User: Which surface of coenzyme PQQ synthesis protein D (PqqD), from Clostridia, does this antibody Fv cover?

Target: MKLKKEFLCHTTDQEAMLVPTGRAGFAGLVRGNKTLGIILNLLEKETTEAEIIAAMKARFDAPEEVLARDVRTALQNLRDVGALAE

Starting Fv: VH: EVQLVESGGGVVQPGRSLRLSCAASGFTFSDYNMHWVRQAPGKGPEWVAVILRSLGFTHSADSVKGRFTISRDNSFNTLYLQMNSLGPEDTAVYYCARALHVDSGTGLRDYFDFWGQGTLVTVSS VL: QSVLTQPPSVSGAPGQRVTISCTGSSSNPGYFNAVHWYQQLPGRAPKLLIFDNNRRPSGVPDRFSGSKSGTSASLAITGLQTEDEAYYYCQSGHPLIVSAVFGGGTKVTVL

Structure prediction before any mutation:
Amino acid sequence: MKLKKEFLCHTTDQEAMLVPTGRAGFAGLVRGNKTLGIILNLLEKETTEAEIIAAMKARFDAPEEVLARDVRTALQNLRDVGALAE
Amino acid sequence: EVQLVESGGGVVQPGRSLRLSCAASGFTFSDYNMHWVRQAPGKGPEWVAVILRSLGFTHSADSVKGRFTISRDNSFNTLYLQMNSLGPEDTAVYYCARALHVDSGTGLRDYFDFWGQGTLVTVSS
Amino acid sequence: QSVLTQPPSVSGAPGQRVTISCTGSSSNPGYFNAVHWYQQLPGRAPKLLIFDNNRRPSGVPDRFSGSKSGTSASLAITGLQTEDEAYYYCQSGHPLIVSAVFGGGTKVTVL
């Protein structure tokens, strides 16, 4: 899975944005925190849920089940707005 | 003291345009997402549009998309709403609102900690 | 047609407790995370009352409280006073898309 190329990822140290362009249609403006930004950056290349969870474990001192839940929720929300290419 | 003062409302015919302004003072305007929220007579509030503090990205409700454009001038601490092709369904009090956000999981959720007094737009033939 | 459902009215005598519900549907999952509440006095702009389900901004009396369970949120007013007669709105939004959605409002009448 990866981000569709019609979406531009923009991140800061505080927040992340996913901006629809061109043929993305009216997907809306996505906005999230720094955690979403890391997930979006990993999705710029083909990856898997398991790889994203592993990368989050390397970056955060949090229980794996919390990180896995946050990743699964973010991926499902990104699917729902049409931002993922599977 | 935080102040938001809307202006530019009035009575217009269907198909006409209006530009609303909101003058902000008492806070660092450029640090906040700003929204327009409208309220038709006897109804609850309806969200209209947002402009982000970062890079000025915008999003509008489906009911106004393509007709209304939100913009800001951080040099003059002013928020704008350009309203084109007005119809009777756009009759409402228009509020500008300052947003804060809640950080939850991966999302940021705006809520409105300060509202102006509103400006009335009436679209009638 | 509001995505968030509130009762049109509730009433109570001075000193009583009233509660106002705000219910989303399971098909709108963004409403599970954060619900905010606003008071609107007659002829006035809405004013933030509760944010993030149960948090009170400075200056809001502690007789106002919020809670959330599942797809439902509740605003409670204890020690009801005549100045509490107003409309009350809940607000939420999509978990990712920058937006907001409001309930249709509940009129509180003080008997």
């Amino acid at each position: 899975m990866k981000l569709k190329k019609e979406f531009l990822c923009h991140t800061t140290d505080q927040e992340a944005m996913l901006v629809p362009t061109g043929r993305a249609g009216f997907a809306g403006l996505v906005r999230g925190n720094k955690t979403l930004g890391i997930i979006l950056n990993l999705l710029e290349k083909e990856t898997t849920e398991a790889e994203i969870i592993a990368a989050m474990k390397a970056r955060f001192d949090a229980p794996e089940e919390v990180l896995a839940r946050d990743v699964r929720t973010a991926l499902q929300n990104l699917r729902d707005v049409g931002a993922l290419a599977e | 003291e935080v102040q938001l003062v809307e202006s530019g409302g009035g009575v217009v015919q269907p198909g006409r345009s209006l530009r609303l302004s909101c003058a902000a003072s008492g806070f660092t305007f450029s640090d906040y997402n700003m929204h327009w929220v409208r309220q038709a007579p006897g109804k609850g509030p309806e969200w209209v549009a947002v402009i982000l503090r970062s890079l000025g990205f915008t999003h509008s409700a489906d009911s106004v998309k393509g007709r209304f454009t939100i913009s800001r001038d951080n040099s003059f601490n002013t928020l704008y709403l350009q309203m084109n092709s007005l119809g009777p369904e756009d009759t409402a009090v228009y509020y500008c609102a300052r947003a804060l956000h809640v950080d939850s999981g991966t999302g940021l959720r705006d809520y409105f900690d300060f509202w102006g007094q509103g400006t009335l737009v009436t679209v009638s033939s | 047609q509001s995505v968030l459902t509130q009762p049109p009215s509730v009433s109570g005598a001075p000193g009583q407790r009233v509660t106002i519900s705000c219910t989303g549907s399971s098909s709108n999952p963004g409403y599970f995370n954060a619900v905010h509440w606003y008071q609107q006095l007659p002829g006035r702009a809405p004013k933030l009352l509760i944010f993030d389900n149960n948090r009170r901004p400075s200056g809001v009396p502690d007789r106002f409280s919020g809670s959330k369970s599942g797809t439902s949120a509740s605003l409670a007013i204890t020690g009801l006073q005549t100045e509490d007669e107003a409309y009350y709105y809940c607000q939420s939004g999509h978990p990712l898309i920058v937006s907001a959605v409001f309930g249709g409002g509940t009129k509180v009448t003080v008997l």

Expert: It covers a strand face and the neighbouring helices. Heavy-chain CDR-H2 lies over target Met17, Val19 and Leu29, CDR-H3 follows target Arg31 to Asn33, and light-chain CDR-L3 reaches target Asn77 and Val81. Numbering is sequential along each chain. All structures and outcomes here are computed predictions, not measurements.

User: What happens with heavy-chain p.Gly107Asn and light-chain p.Ala34Tyr/p.Gly93Asn?

Expert: The design is predicted to bind better and becomes the current lead. Like the glycine, heavy-chain Asn107 only grazes target Arg31 to Asn33, now also brushing Leu36. Neither light-chain position makes steady contact. A backbone hydrogen bond with target Arg31 passes from light-chain Leu96 to heavy-chain Leu108, so the loops may settle differently.

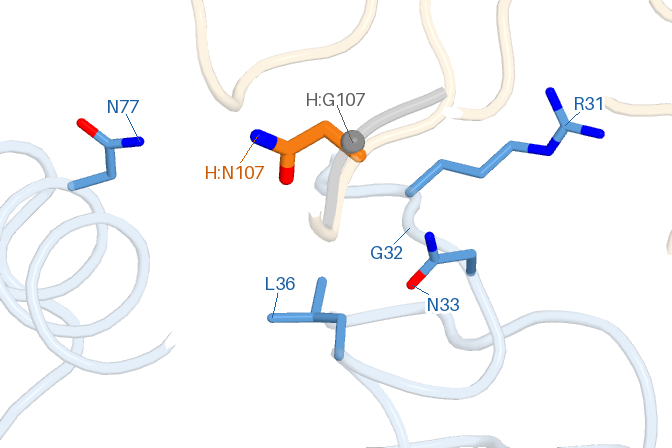
Heavy-chain p.Gly107Asn near target Arg31 to Asn33, with the old side chain gray, the new one orange and target residues blue. These views use one predicted model apiece and draw its polar contacts as dashes; only those that persist from model to model count as bonds in the text.

User: And heavy-chain p.Thr106Ser/p.Asn107Leu with light-chain p.Leu96Asp?

Expert: Predicted binding is much weaker, and no reliable pose emerges. In the current lead, heavy-chain Thr106 rests against target Thr35 and Leu36, and light-chain Leu96 against target Val30, Asn77, Leu78 and Val81. Putting a charge on that largely hydrophobic patch may be costly, though the substitutions cannot be separated.

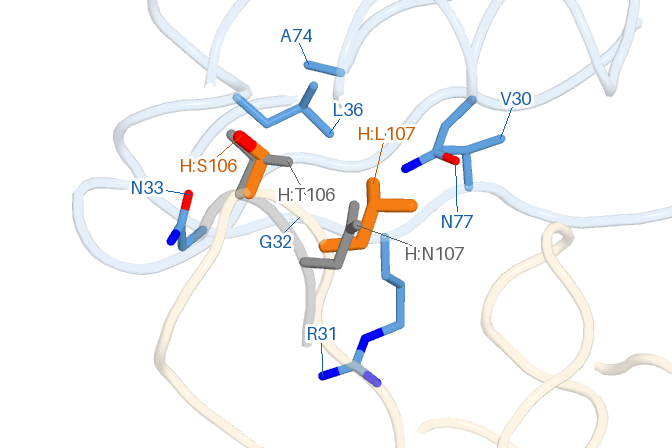
Heavy-chain p.Thr106Ser/p.Asn107Leu near target Asn33 and Leu36.

User: What about heavy-chain p.Ser54Val/p.Arg109Leu with light-chain p.Gly30Arg?

Expert: This comes out ahead in the prediction and becomes the current lead. Where glycine made no steady contact, light-chain Arg30 forms a salt bridge with target Asp80 and a hydrogen bond to Asn77. Heavy-chain Val54 keeps serine's contact with target Met17 and adds Thr12, while position 109 stays off the interface. Both the charge pair and the extra packing may help.

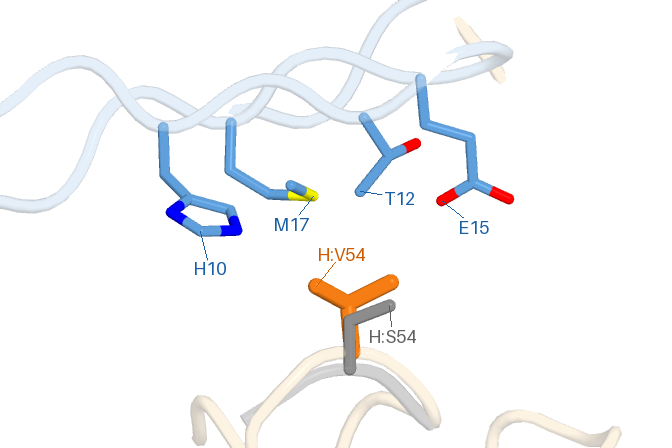
Heavy-chain p.Ser54Val near target Thr12 and Met17.

User: How does heavy-chain p.Leu108Phe fare with light-chain p.Arg30Phe/p.His94Gln?

Expert: It is a far poorer predicted binder. Light-chain Phe30 cannot keep arginine's bonds to target Asp80 and Asn77, and Gln94 loses a faint touch on target Val81. Heavy-chain Phe108 retains leucine's contacts, making the lost salt bridge the most visible suspect.

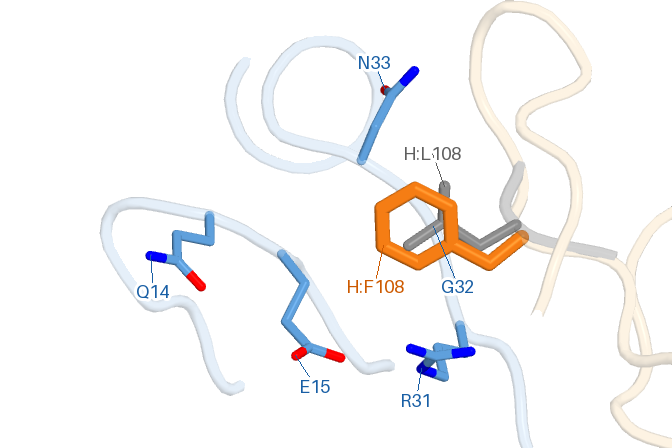
Heavy-chain p.Leu108Phe near target Glu15 and Arg31 to Asn33.

User: And heavy-chain p.Leu52Ala/p.Thr106Asp/p.Asp110Ser?

Expert: The predicted effect is strongly negative, with no dependable pose. The design trims heavy-chain Leu52, which covers target Met17, Leu29 and Arg31, and removes the salt bridge from heavy-chain Asp110 to that arginine. It also puts an acid where threonine touches target Asp70, inviting repulsion.

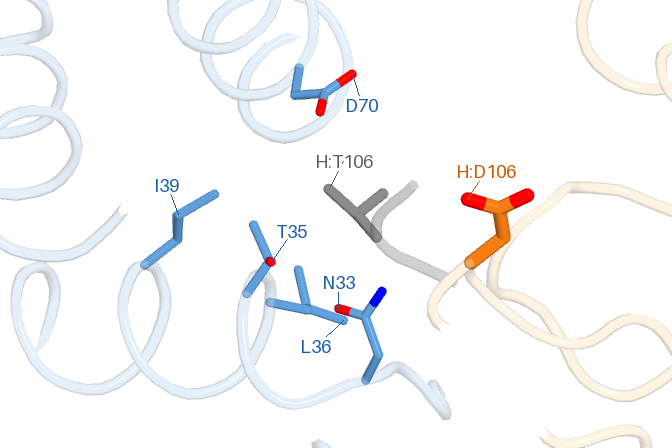
Heavy-chain p.Thr106Asp, laid onto the earlier design's pose, near target Asn33 and Asp70.

User: What does heavy-chain p.Phe57Leu/p.Leu108Pro/p.Asp110Asn do?

Expert: It is predicted to bind worse. Heavy-chain Leu57 reaches only target Leu29, whereas the ring also covers His10, Met17 and Val19. Proline has no backbone NH, and heavy-chain position 108 loses its backbone bond with target Arg31. Neutral heavy-chain Asn110 gives up the salt bridge to that same arginine.

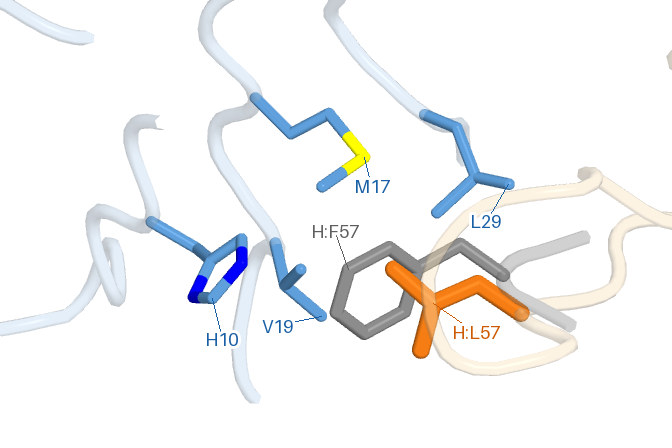
Heavy-chain p.Phe57Leu near target His10, Met17, Val19 and Leu29.

User: How about heavy-chain p.Val54Leu/p.His59Tyr/p.Thr106Tyr?

Expert: That comes out far behind in the prediction. Heavy-chain Leu54 trades target Thr12 for Glu15, and Tyr59 adds packing on target Ala27. Heavy-chain Tyr106 spreads beyond target Asp70 to Thr35, Leu36, Ile39 and Ala74. These broader contacts do not explain the drop, although crowding is possible.

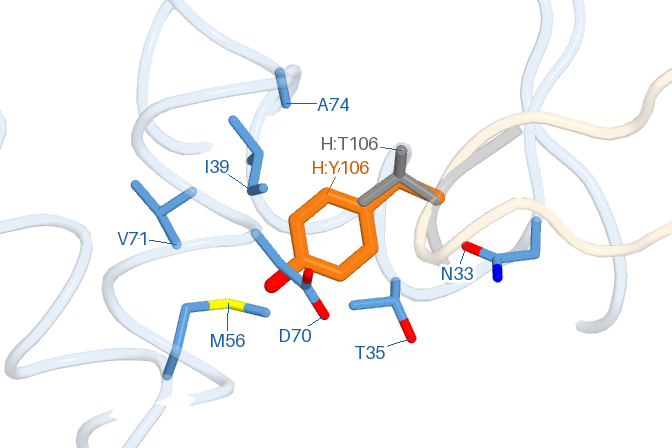
Heavy-chain p.Thr106Tyr near target Thr35, Ile39, Asp70 and Ala74.

User: And heavy-chain p.Leu55Pro/p.His59Arg/p.Asp110Leu?

Expert: Predicted binding is far weaker, and the pose is uncertain. In the current lead, heavy-chain Leu55 touches target His10, heavy-chain His59 bonds to the backbone of target Ala27, and heavy-chain Asp110 pairs with target Arg31. Leucine cannot form that pair, and proline may distort CDR-H2.

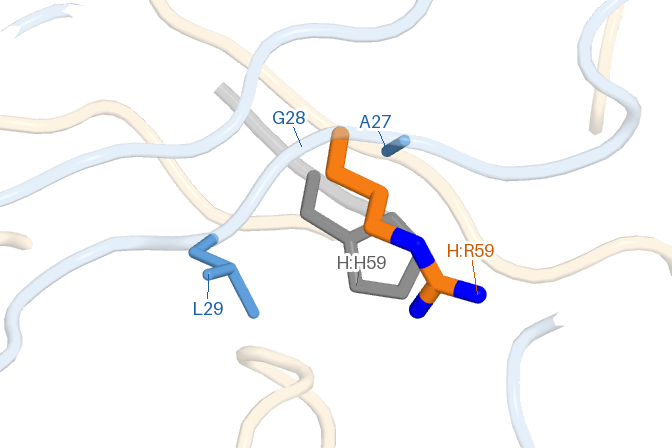
Heavy-chain p.His59Arg near target Ala27, Gly28 and Leu29.

User: What comes of heavy-chain p.Leu55Thr/p.Leu108Tyr with light-chain p.Val98Ile?

Expert: The result is a poorer predicted binder. Heavy-chain Tyr108 adds a hydrogen bond to the backbone of target Gln14, but heavy-chain Asn107 loses its bond to target Arg31. Heavy-chain Thr55 shifts from target His10 to Met17, and light-chain Ile98 drops target Val30. Together, the losses may outweigh the new bond.

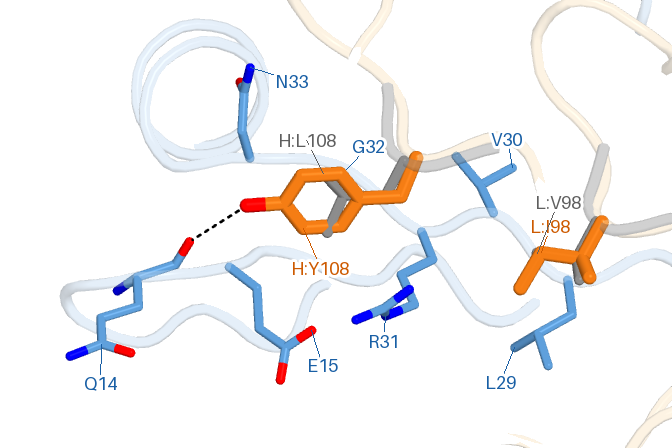
Heavy-chain p.Leu108Tyr and light-chain p.Val98Ile near target Gln14 and Leu29 to Asn33.

User: And heavy-chain p.Asp110Lys with light-chain p.Pro95Gly/p.Leu96Val?

Expert: It is predicted to bind much worse, with no trustworthy pose. Heavy-chain Lys110 puts a positive charge where aspartate pairs with target Arg31, probably turning attraction into repulsion. The light-chain substitutions also shrink residues that lie against target Asn77 and may loosen CDR-L3.

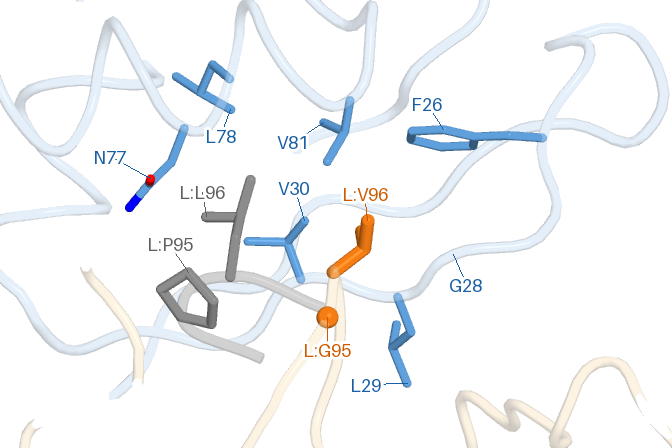
Light-chain p.Pro95Gly/p.Leu96Val, laid onto the earlier design's pose, near target Val30, Asn77 and Val81.

User: What about heavy-chain p.Phe57Val with light-chain p.Leu96Tyr/p.Val98Ala?

Expert: Predicted binding is about the same, so the current lead stays. Heavy-chain Val57 still covers target Met17 and Leu29 but loses His10 and Val19. Light-chain Tyr96 keeps leucine's partners except target Leu78. Light-chain Ala98 packs less but retains the backbone bond with target Leu29. These positions seem to tolerate some change in size.

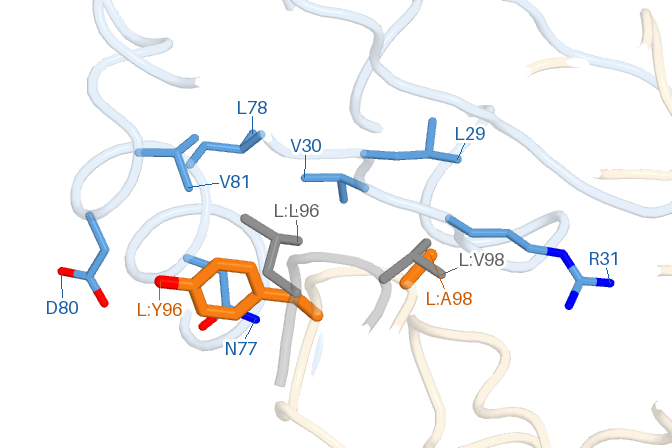
Light-chain p.Leu96Tyr/p.Val98Ala near target Leu29, Val30, Asn77 and Val81.

User: How does heavy-chain p.Asn33Asp do with light-chain p.Pro57Ser/p.Pro95Ser?

Expert: The predicted effect is positive, making this the current lead. Heavy-chain Asp33 turns a glancing contact with target Arg31 into a salt bridge. Light-chain Ser95 loses proline's contact with target Asn77, light-chain Leu96 packs less, and light-chain position 57 remains away from the target. The charge pair could contribute, but it is not isolated.

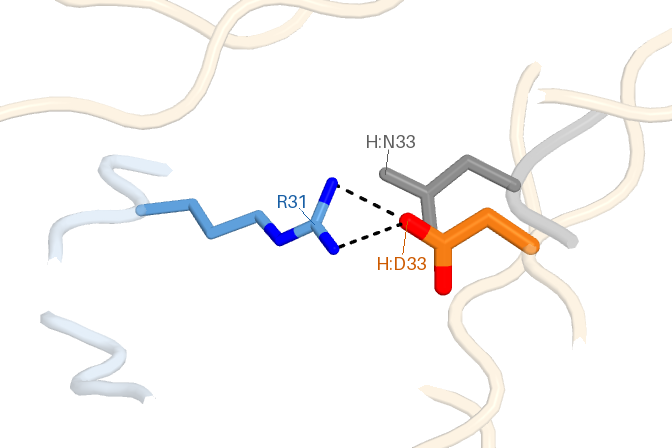
Heavy-chain p.Asn33Asp beside target Arg31.

User: And light-chain p.Ser57Pro alone?

Expert: The prediction is essentially unchanged, and the current lead keeps serine. Neither residue makes steady contact with the target, so the preceding gain probably comes from heavy-chain Asp33, light-chain Ser95 or both.

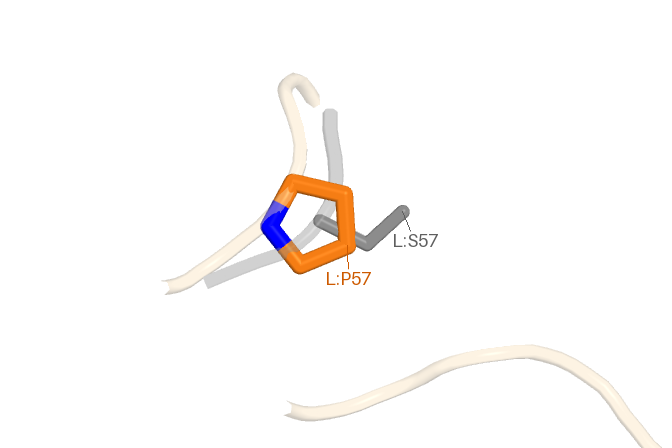
Light-chain p.Ser57Pro, with no target residue close enough to be drawn.

User: What does heavy-chain p.Leu108Thr do?

Expert: It gives a better predicted binder, which becomes the current lead. Threonine gives up leucine's packing on target Glu15 and Arg31 but keeps the backbone pairing and the contacts with Gly32 and Asn33. It adds hydrogen bonds to both the backbone and side chain of target Arg31. This lone substitution earns the credit, probably because a compact hydroxyl-bearing residue suits such polar surroundings.

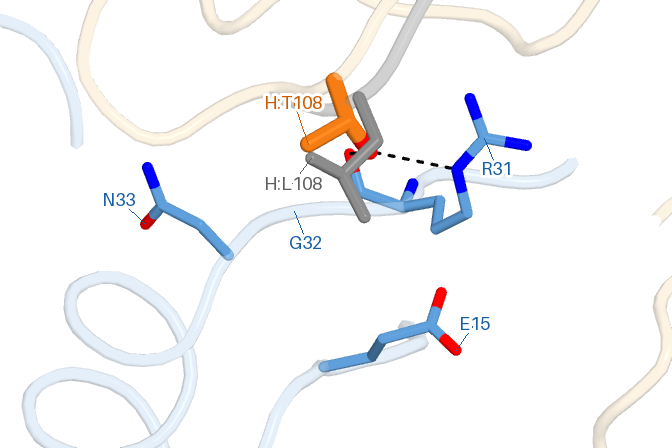
Heavy-chain p.Leu108Thr near target Glu15 and Arg31 to Asn33.

User: And heavy-chain p.Leu52Ala/p.Gly105Leu/p.Thr106Ser?

Expert: The design falls far behind in the prediction. Heavy-chain Ala52 just brushes target Met17, losing leucine's cover of Leu29 and Arg31. Heavy-chain Leu105 adds contact with target Thr73, while Ser106 keeps target Leu36 but loses Thr35 and Ala74. Both keep their backbone bonds to target Asn33, so the lost packing at heavy-chain position 52 is a plausible cause.

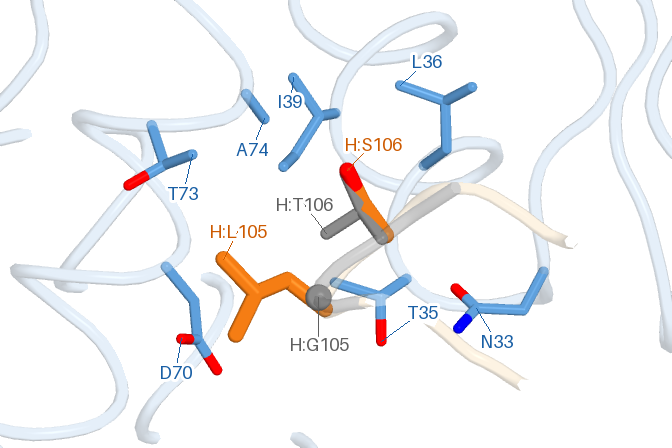
Heavy-chain p.Gly105Leu/p.Thr106Ser near target Asn33, Leu36 and Thr73.

User: What about heavy-chain p.Asp33Thr/p.Asp103Asn/p.Thr106Ser?

Expert: It comes out roughly level in the prediction, and the current lead stands. Heavy-chain Thr33 loses the salt bridge to target Arg31 but also removes a like charge near target Glu15, which may compensate. Heavy-chain Asn103 and Ser106 keep their bonds to target Asn33, though serine loses Ala74. Serine thus seems an unlikely sole cause of the earlier drops.

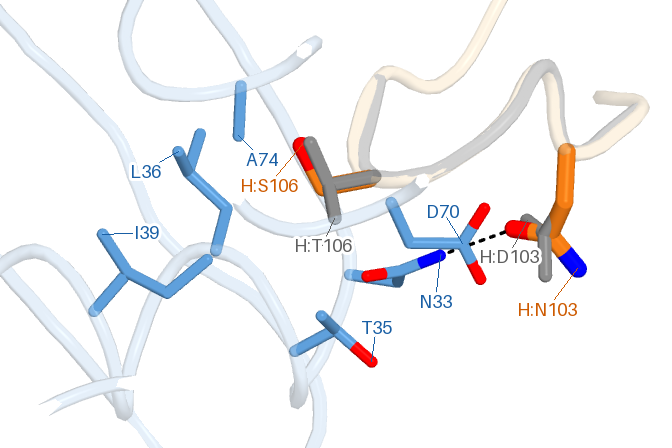
Heavy-chain p.Asp103Asn/p.Thr106Ser near target Asn33, Thr35 and Leu36.

User: And heavy-chain p.Leu55Ser/p.Thr106Glu/p.Thr108Asn?

Expert: Predicted binding is much weaker. Heavy-chain Glu106 brings a negative charge near target Asp70 and loses threonine's packing and its backbone bond with target Asn33. Heavy-chain Asn108 keeps only part of the hydrogen bonding to target Arg31, while Ser55 swaps packing on target His10 for a hydrogen bond. Repulsion and a disturbed CDR-H3 may both contribute.

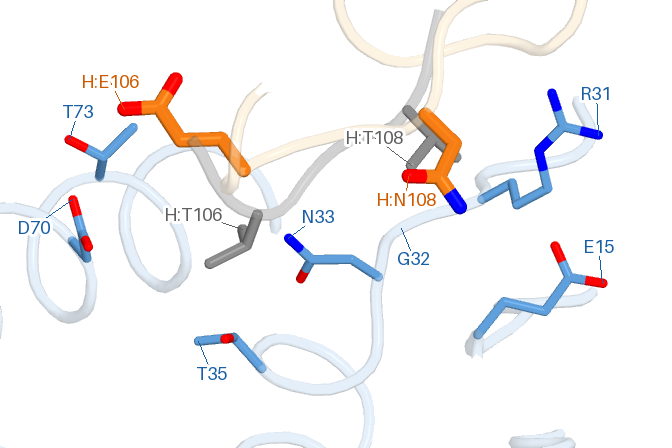
Heavy-chain p.Thr106Glu/p.Thr108Asn near target Arg31, Asn33 and Asp70.

User: Which design is best overall?

Expert: The one completed by heavy-chain p.Leu108Thr, which is predicted to bind far better than the start and has a confidently modelled interface. It also carries heavy-chain p.Asn33Asp/p.Ser54Val/p.Gly107Asn/p.Arg109Leu and light-chain p.Gly30Arg/p.Ala34Tyr/p.Pro57Ser/p.Gly93Asn/p.Pro95Ser.

Final Fv: VH: EVQLVESGGGVVQPGRSLRLSCAASGFTFSDYDMHWVRQAPGKGPEWVAVILRVLGFTHSADSVKGRFTISRDNSFNTLYLQMNSLGPEDTAVYYCARALHVDSGTNTLDYFDFWGQGTLVTVSS VL: QSVLTQPPSVSGAPGQRVTISCTGSSSNPRYFNYVHWYQQLPGRAPKLLIFDNNRRSSGVPDRFSGSKSGTSASLAITGLQTEDEAYYYCQSNHSLIVSAVFGGGTKVTVL

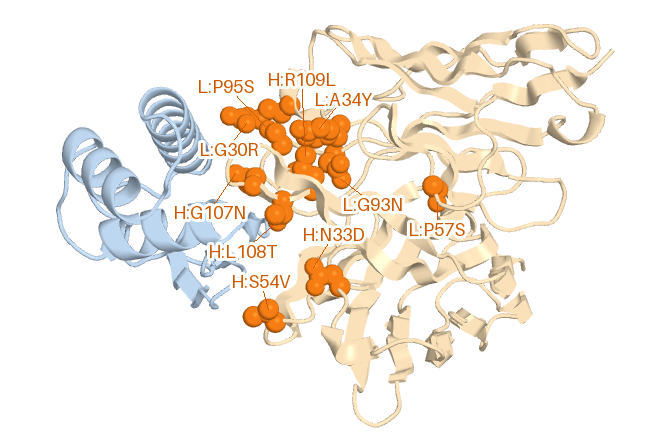
The final complex, with the target pale blue, the binder pale orange and side chains that differ from the start as orange spheres.

User: So what does this target want from a binder?

Expert: The predictions favor surrounding target Arg31 with polar partners, especially threonine at heavy-chain 108 and aspartate at heavy-chain 110. Aspartate at heavy-chain 33 appears more optional. They also favor a small, uncharged residue at heavy-chain 106, pairing through its backbone with target Asn33.

On the strand face, they favor hydrophobic cover of target Met17 and Leu29 by heavy-chain Leu52, Val54 and Phe57, with some latitude at 57. On the helix side, they favor light-chain Arg30 opposite target Asp80, and leucine or tyrosine at light-chain 96 against target Asn77 and Val81.

Designs fare worse in the predictions when they replace heavy-chain Asp110, shrink heavy-chain Leu52, put an acid or tyrosine at heavy-chain 106, place a ring at heavy-chain 108, or give up light-chain Arg30. Each of those changes comes bundled with others, so they are cautions rather than isolated effects.